Researcher: The target is the FAD assembly factor SdhE from Thiotrichaceae: MTEQQQAERLVRLRWACRRTLQALDRPLGNFLRDCFQSLDMGEQFAFERLLKSKDQEILDWLIGNRQPRDTGMCAIIEKVRQHHDNTAGE

The starting nanobody, numbered sequentially along its chain, is: EVQLLESGGGEVQPGGSLRLSCAASGFTVSDYFMSWYRQAPGKQREWVSNISPNGDIAYAESVKGRFTISRDNAKNTLYLQMSSLRAEDTAVYYCARLRTGRRGFDMVWGQGTLVTVKP

Predicted structure:
Amino acid sequence: MTEQQQAERLVRLRWACRRTLQALDRPLGNFLRDCFQSLDMGEQFAFERLLKSKDQEILDWLIGNRQPRDTGMCAIIEKVRQHHDNTAGE
Amino acid sequence: EVQLLESGGGEVQPGGSLRLSCAASGFTVSDYFMSWYRQAPGKQREWVSNISPNGDIAYAESVKGRFTISRDNAKNTLYLQMSSLRAEDTAVYYCARLRTGRRGFDMVWGQGTLVTVKP
């Protein structure tokens, strides 16, 4: 993927992190900003699949009320949760 | 101590109405995302509605147009006005507070109040 293609992908993903459910904006947006580019390719695709889910599904996964369908999604949800815990109060 | 106490559940005929209340203590209701969830026998708990600190409201599609979430800041209480009730609305209803921040994603749940819609 070219440098230009990656920049366009990140812009698209930044818009996808903006959610109607405001509780999701910071966890998702901060993870994209801080962690996404350090993920391997499979992890990056899992995060993109996560963003295609409905807001309430994502929240339910983050709070532990329900589990995602696959192991890759479970792993990415845990990374999002851990990053949010570590970026206290922002 | 943070606590949520639901009340107002009971038996009702199809098409009937109930108003659920959730009295909160140990925090200010308007400072948090507040939600109603429900759990029918043998099913996973499902989201019903929420209200954000800014007053933004959302509903599950299955209850939209029939249920109304609200809050009374003077009484520190969250409400769910339910109307046009159906058999599939039978469940234990839970009030919940969402906190995000230093301690991660944290839900505080009430004890639940049973709503039964009878033929």

Modeller: All structures and changes in binding here are predictions, not measurements.

Researcher: In the binder's CDR3, L98 rests against target L59. What does L98M do?

Modeller: It is predicted to impair binding, so leucine stays. The mutant has no reliable modelled pose, though leucine's compact, branched side chain may fit here better than flexible methionine.

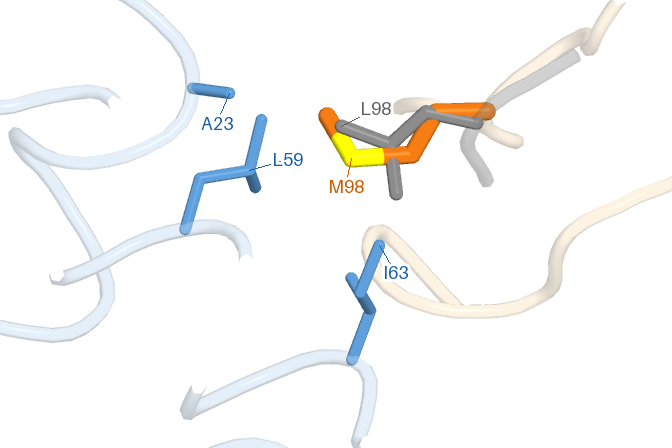
L98M is shown near target A23, L59 and I63, with the old side chain gray, the new one orange and target residues blue. Throughout, dashed lines are the polar contacts of just the one model drawn; the description keeps to bonds found in a majority of the models.

Researcher: What about D31N in CDR1, where the aspartate has no stable contact with the target?

Modeller: Predicted binding is weaker, and the start remains the running best. The mutant's placement is uncertain, and contacts do not explain the loss.

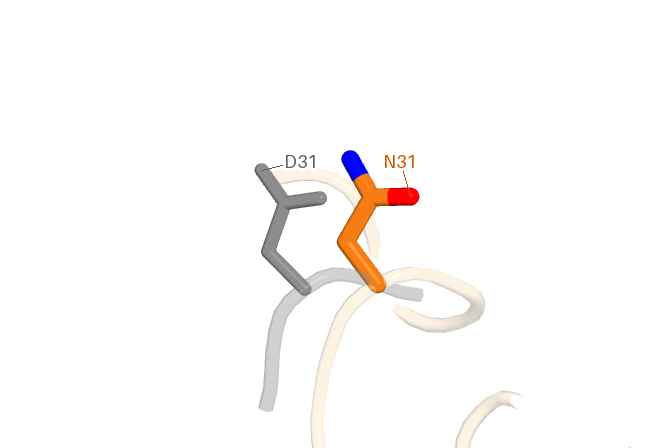
D31N is shown with no target residue close enough to draw.

Researcher: G104 in CDR3 makes a backbone hydrogen bond to target D85. How does G104K fare?

Modeller: It is expected to hurt and is dropped. No dependable pose emerges, so I can only suggest that a long, positively charged side chain is hard to accommodate, even near an aspartate.

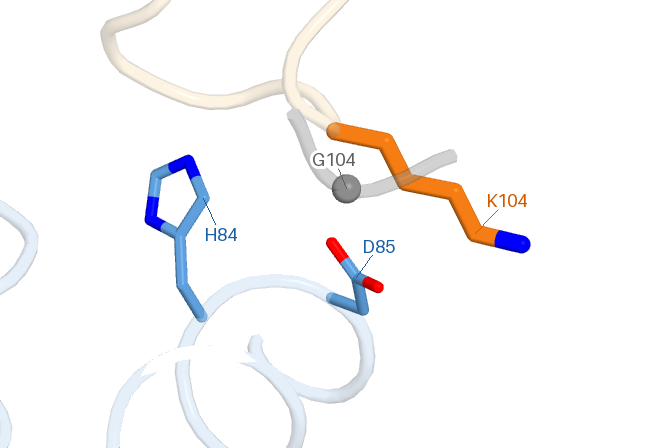
G104K is shown with target H84 and D85.

Researcher: F33 in CDR1 lies against target L21. What is the effect of F33H?

Modeller: It is predicted to be harmful, so phenylalanine stays. How the mutant sits on the target is unclear, but a more polar ring is plausibly a poorer partner for the nonpolar side chain of target L21.

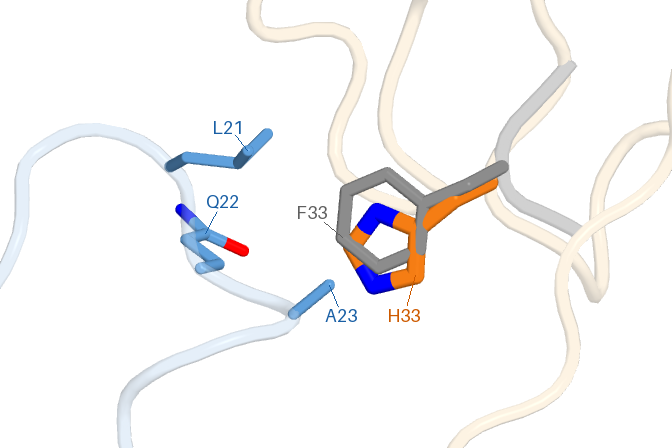
F33H is shown with target L21, Q22 and A23.

Researcher: R102 in CDR3 only grazes target D85, A88 and G89. What happens with R102Y?

Modeller: The mutant is inferior by the score, so arginine is retained. Tyrosine may forfeit an attraction to acidic target D85, but there is no trustworthy pose to support that.

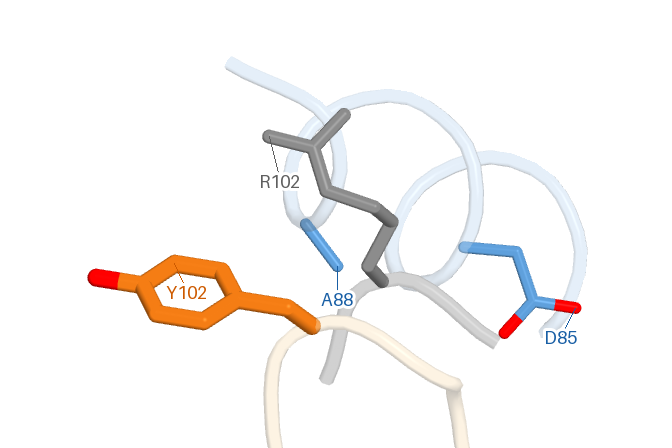
R102Y is shown with target D85 and A88.

Researcher: S52 in CDR2 makes no consistent contact with the target. What does S52Q do?

Modeller: It is predicted to improve binding greatly and becomes the running best. The glutamine hydrogen-bonds to the backbone of target T20 and Q22 and lies against L21. Its extra length probably lets the amide reach a loop that serine cannot.

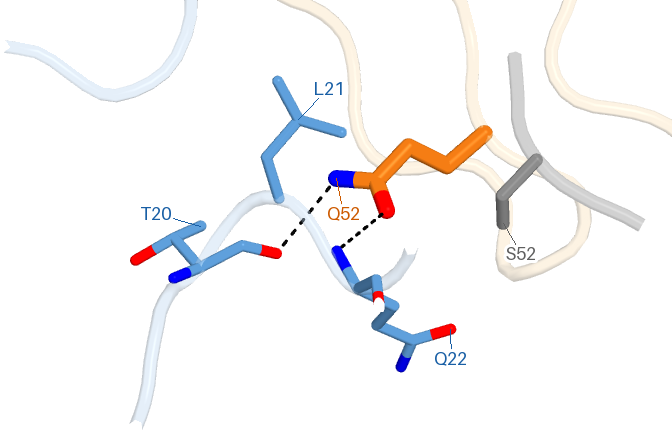
S52Q is shown with target T20, L21 and Q22.

Researcher: Back at binder L98, which sits on target L59, what about L98W?

Modeller: It is predicted to be harmful, so the running best keeps leucine. Tryptophan touches target A23 as well as L59, and binder R45 gains a hydrogen bond to target N65. Added contacts do not explain the loss, but together with L98M it suggests that leucine's shape suits this spot.

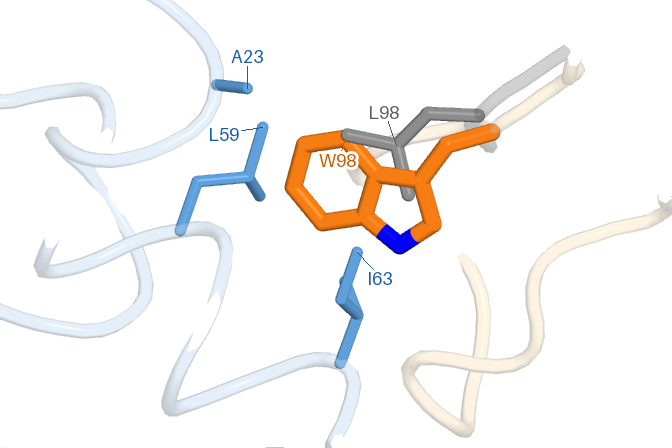
L98W is shown with target A23, L59 and I63.

Researcher: M107 in CDR3 leans on target I63. How does M107Q compare?

Modeller: Predicted binding is weaker, and methionine stays. Glutamine hydrogen-bonds to the backbone of target I63. Binder Y37, Q44 and L98 gain packing against target D60, R66 and I63 respectively, while binder F105 loses target L59. The new bond probably fails to repay the loss of methionine's nonpolar contact.

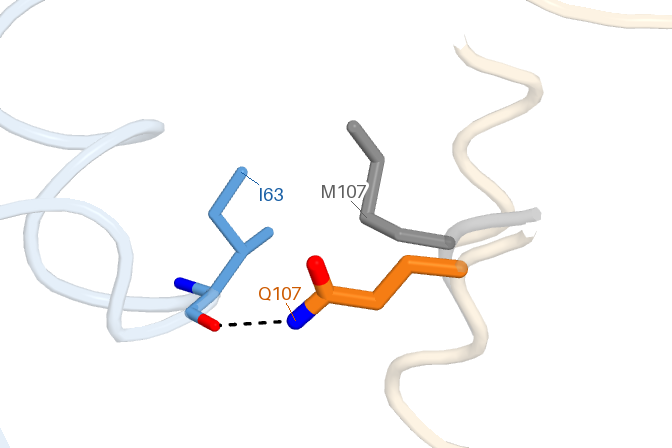
M107Q is shown with target I63.

Researcher: F105 in CDR3 nestles among target P27, L59, L62, I63 and H84. What does F105Y do?

Modeller: It is predicted to impair binding severely and is discarded. Tyrosine keeps those contacts and adds a hydrogen bond to the backbone of target A23. Burying a hydroxyl in this largely nonpolar pocket likely costs more than the bond returns.

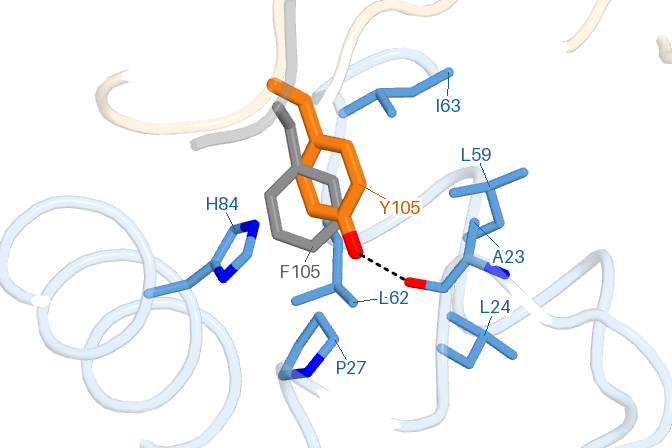
F105Y is shown among target A23, L24, P27, L59, L62, I63 and H84.

Researcher: In the running best, G104 just brushes target H84, D85 and A88. What about G104L?

Modeller: It is expected to help and is carried forward with S52Q. Leucine settles against target H84, and binder R45 gains a hydrogen bond to target N65. An uncharged side chain may usefully fill space that glycine leaves beside this helix.

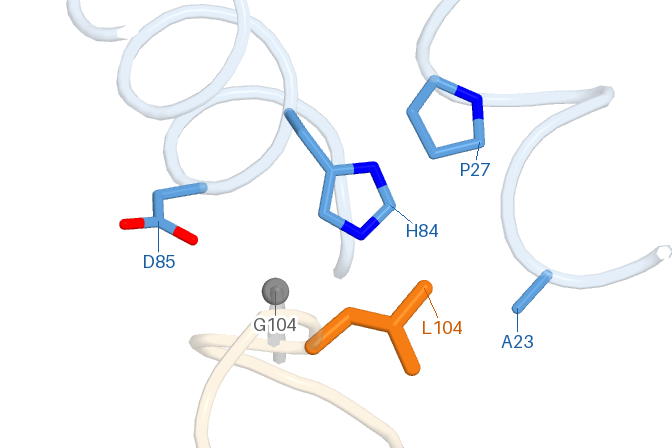
G104L is shown with target A23, P27, H84 and D85.

Researcher: Binder F33 now contacts target L21 and L59, while binder Q52 bonds to the backbone of target T20 and Q22. How does F33L/Q52K fare?

Modeller: Predicted binding is far weaker, so the pair is rejected. There is no reliable pose. Lysine adds a charge and cannot accept hydrogen bonds as glutamine can, which could disrupt the loop contact, but this mutant alone cannot separate the two mutations.

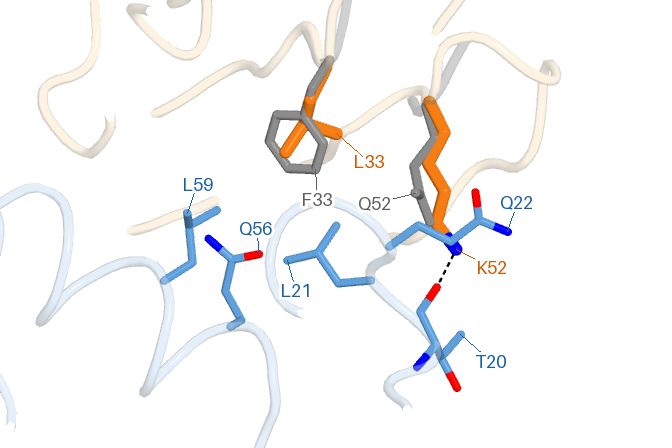
F33L/Q52K is shown with target T20, L21, Q22, Q56 and L59.

Researcher: Binder F105 currently touches target P27, L62, I63, R81 and H84. What happens with F105L?

Modeller: It is predicted to be harmless, with no clear gain, so phenylalanine stays. Leucine keeps only target L62, while binder Y37 gains packing against target D60. Considering F105Y too, nonpolar character seems to matter more here than an aromatic ring.

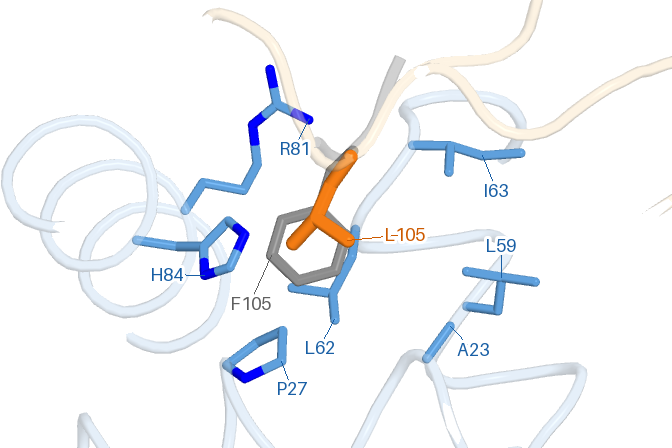
F105L is shown among target A23, P27, L59, L62, I63, R81 and H84.

Researcher: And F105L/D106R? Binder F105 occupies that same pocket, and its neighbor D106 only skims target I63.

Modeller: Predicted binding is about the same, and neither mutation is kept. Leucine meets target P27 and L62, and arginine still hardly reaches I63. Binder Y37 and L104 gain packing against target D60 and D85 respectively. The charge reversal is probably tolerated because position 106 is peripheral.

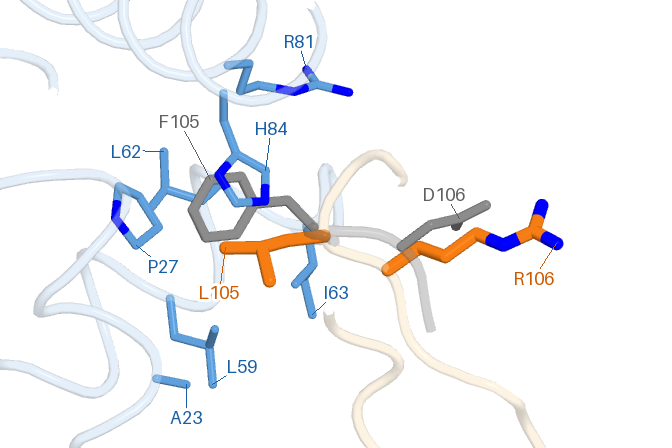
F105L/D106R is shown with target residues including P27, L62 and I63.

Researcher: A58 in CDR2 has no lasting target contact, and binder D106 lies at the fringe of target I63. What does A58S/D106S do?

Modeller: The mutant is superior by the score and becomes the running best. Neither serine gains a contact, although binder L104 now rests against target R81. The contacts offer no clear explanation, and neither mutation can be credited alone.

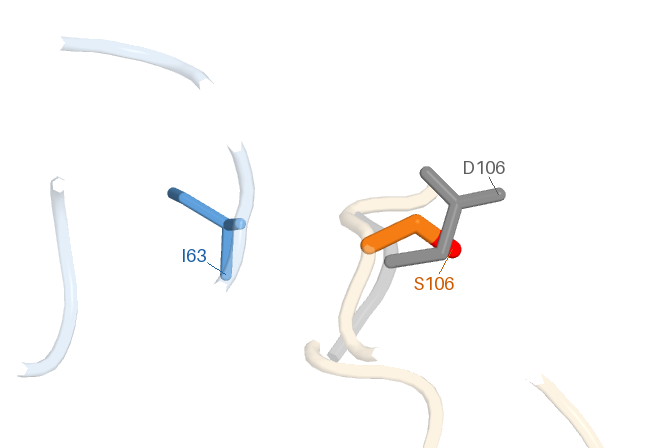
The D106S mutation is shown with target I63.

Researcher: What about F33L by itself, replacing the ring that lies against target L21 and L59?

Modeller: It is predicted to be helpful and is kept. Leucine retains target L21 but loses L59, so a smaller nonpolar side chain may simply fit better. This points to Q52K as the likely problem in F33L/Q52K, although the background has since changed.

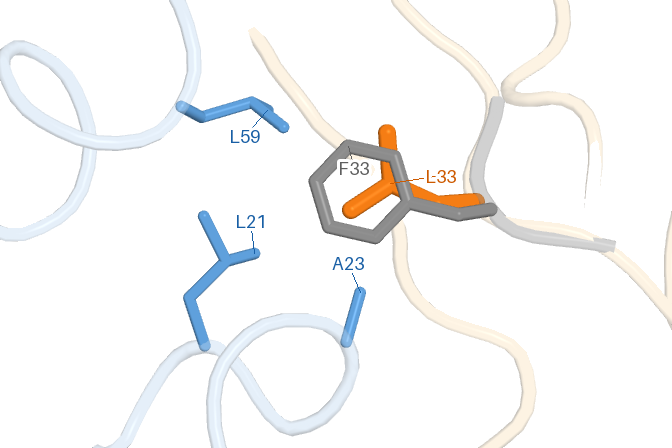
F33L is shown with target L21, A23 and L59.

Researcher: D56 in CDR2 makes a glancing contact with target T20. How does D56G compare?

Modeller: Predicted binding is essentially unchanged, and aspartate stays. Glycine has no persistent target contact, suggesting that the original one contributes little.

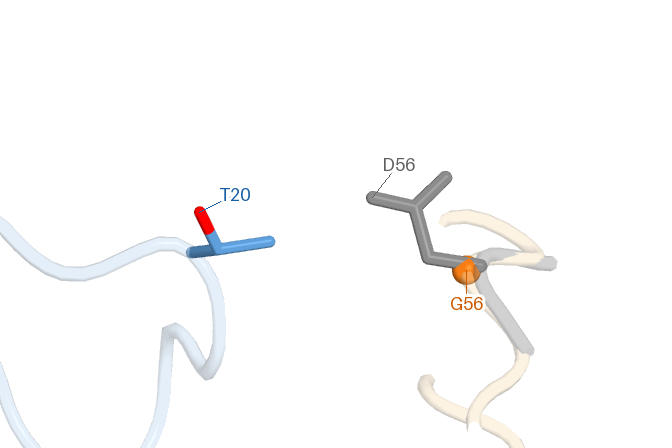
D56G is shown with target T20.

Researcher: Binder L104 now sits against target D85. What does L104Q do?

Modeller: It is about level by the score, so leucine remains. Glutamine only brushes target H84 and D85. The position seems to accept either a polar or a nonpolar uncharged side chain.

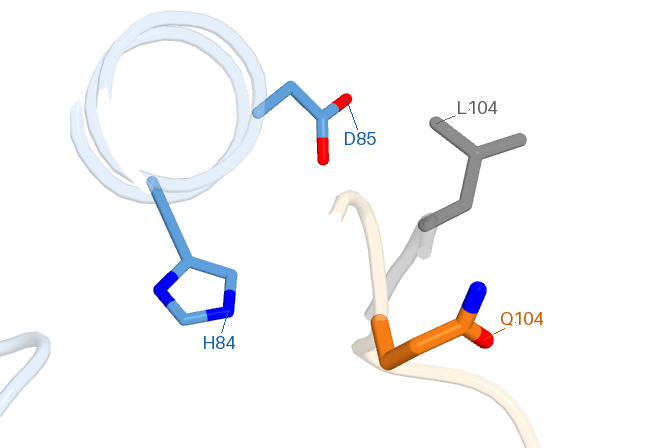
L104Q is shown with target H84 and D85.

Researcher: Which design is best overall?

Modeller: The one carrying F33L/S52Q/A58S/G104L/D106S. Its predicted binding is far stronger than the start's, and its interface is modelled with confidence: EVQLLESGGGEVQPGGSLRLSCAASGFTVSDYLMSWYRQAPGKQREWVSNIQPNGDISYAESVKGRFTISRDNAKNTLYLQMSSLRAEDTAVYYCARLRTGRRLFSMVWGQGTLVTVKP

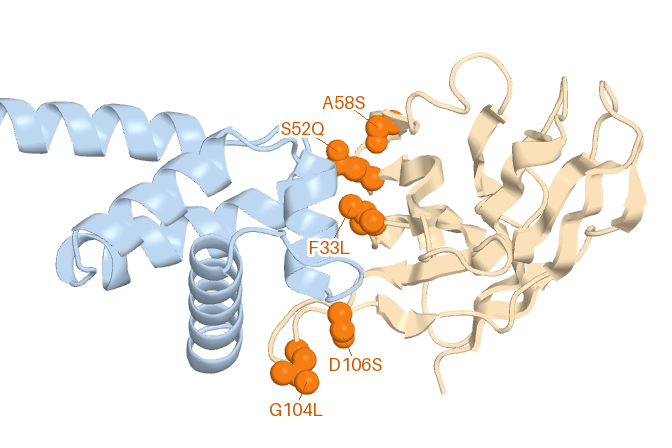
The final complex is shown with the target pale blue, the binder pale orange and side chains that differ from the start as orange spheres.

Researcher: What does this target want from a binder?

Modeller: The predictions favor glutamine at binder position 52, bonding to the backbone of target T20 and Q22, with leucine at binder 33 against target L21. They favor nonpolar CDR3 side chains over target L59, L62 and I63: leucine at 98, phenylalanine or leucine at 105, and methionine at 107. Binder 104 suits leucine or glutamine beside target H84 and D85.

Unvaried binder residues also support the modelled interface. Y37 hydrogen-bonds to target Q56 and D60, R45 to target N65 and R66, N50 to target Q56, and N54 to target Q22, while W47 lies against target Q56.

The predictions disfavor tyrosine at binder 105 especially, along with glutamine at 107, histidine at 33, methionine or tryptophan at 98, and lysine at 104 and probably 52. They also favor leaving binder D31 and R102 in place. New hydrogen bonds are expected to pay at the target's T20 loop, while its hydrophobic helix face is better met with nonpolar side chains.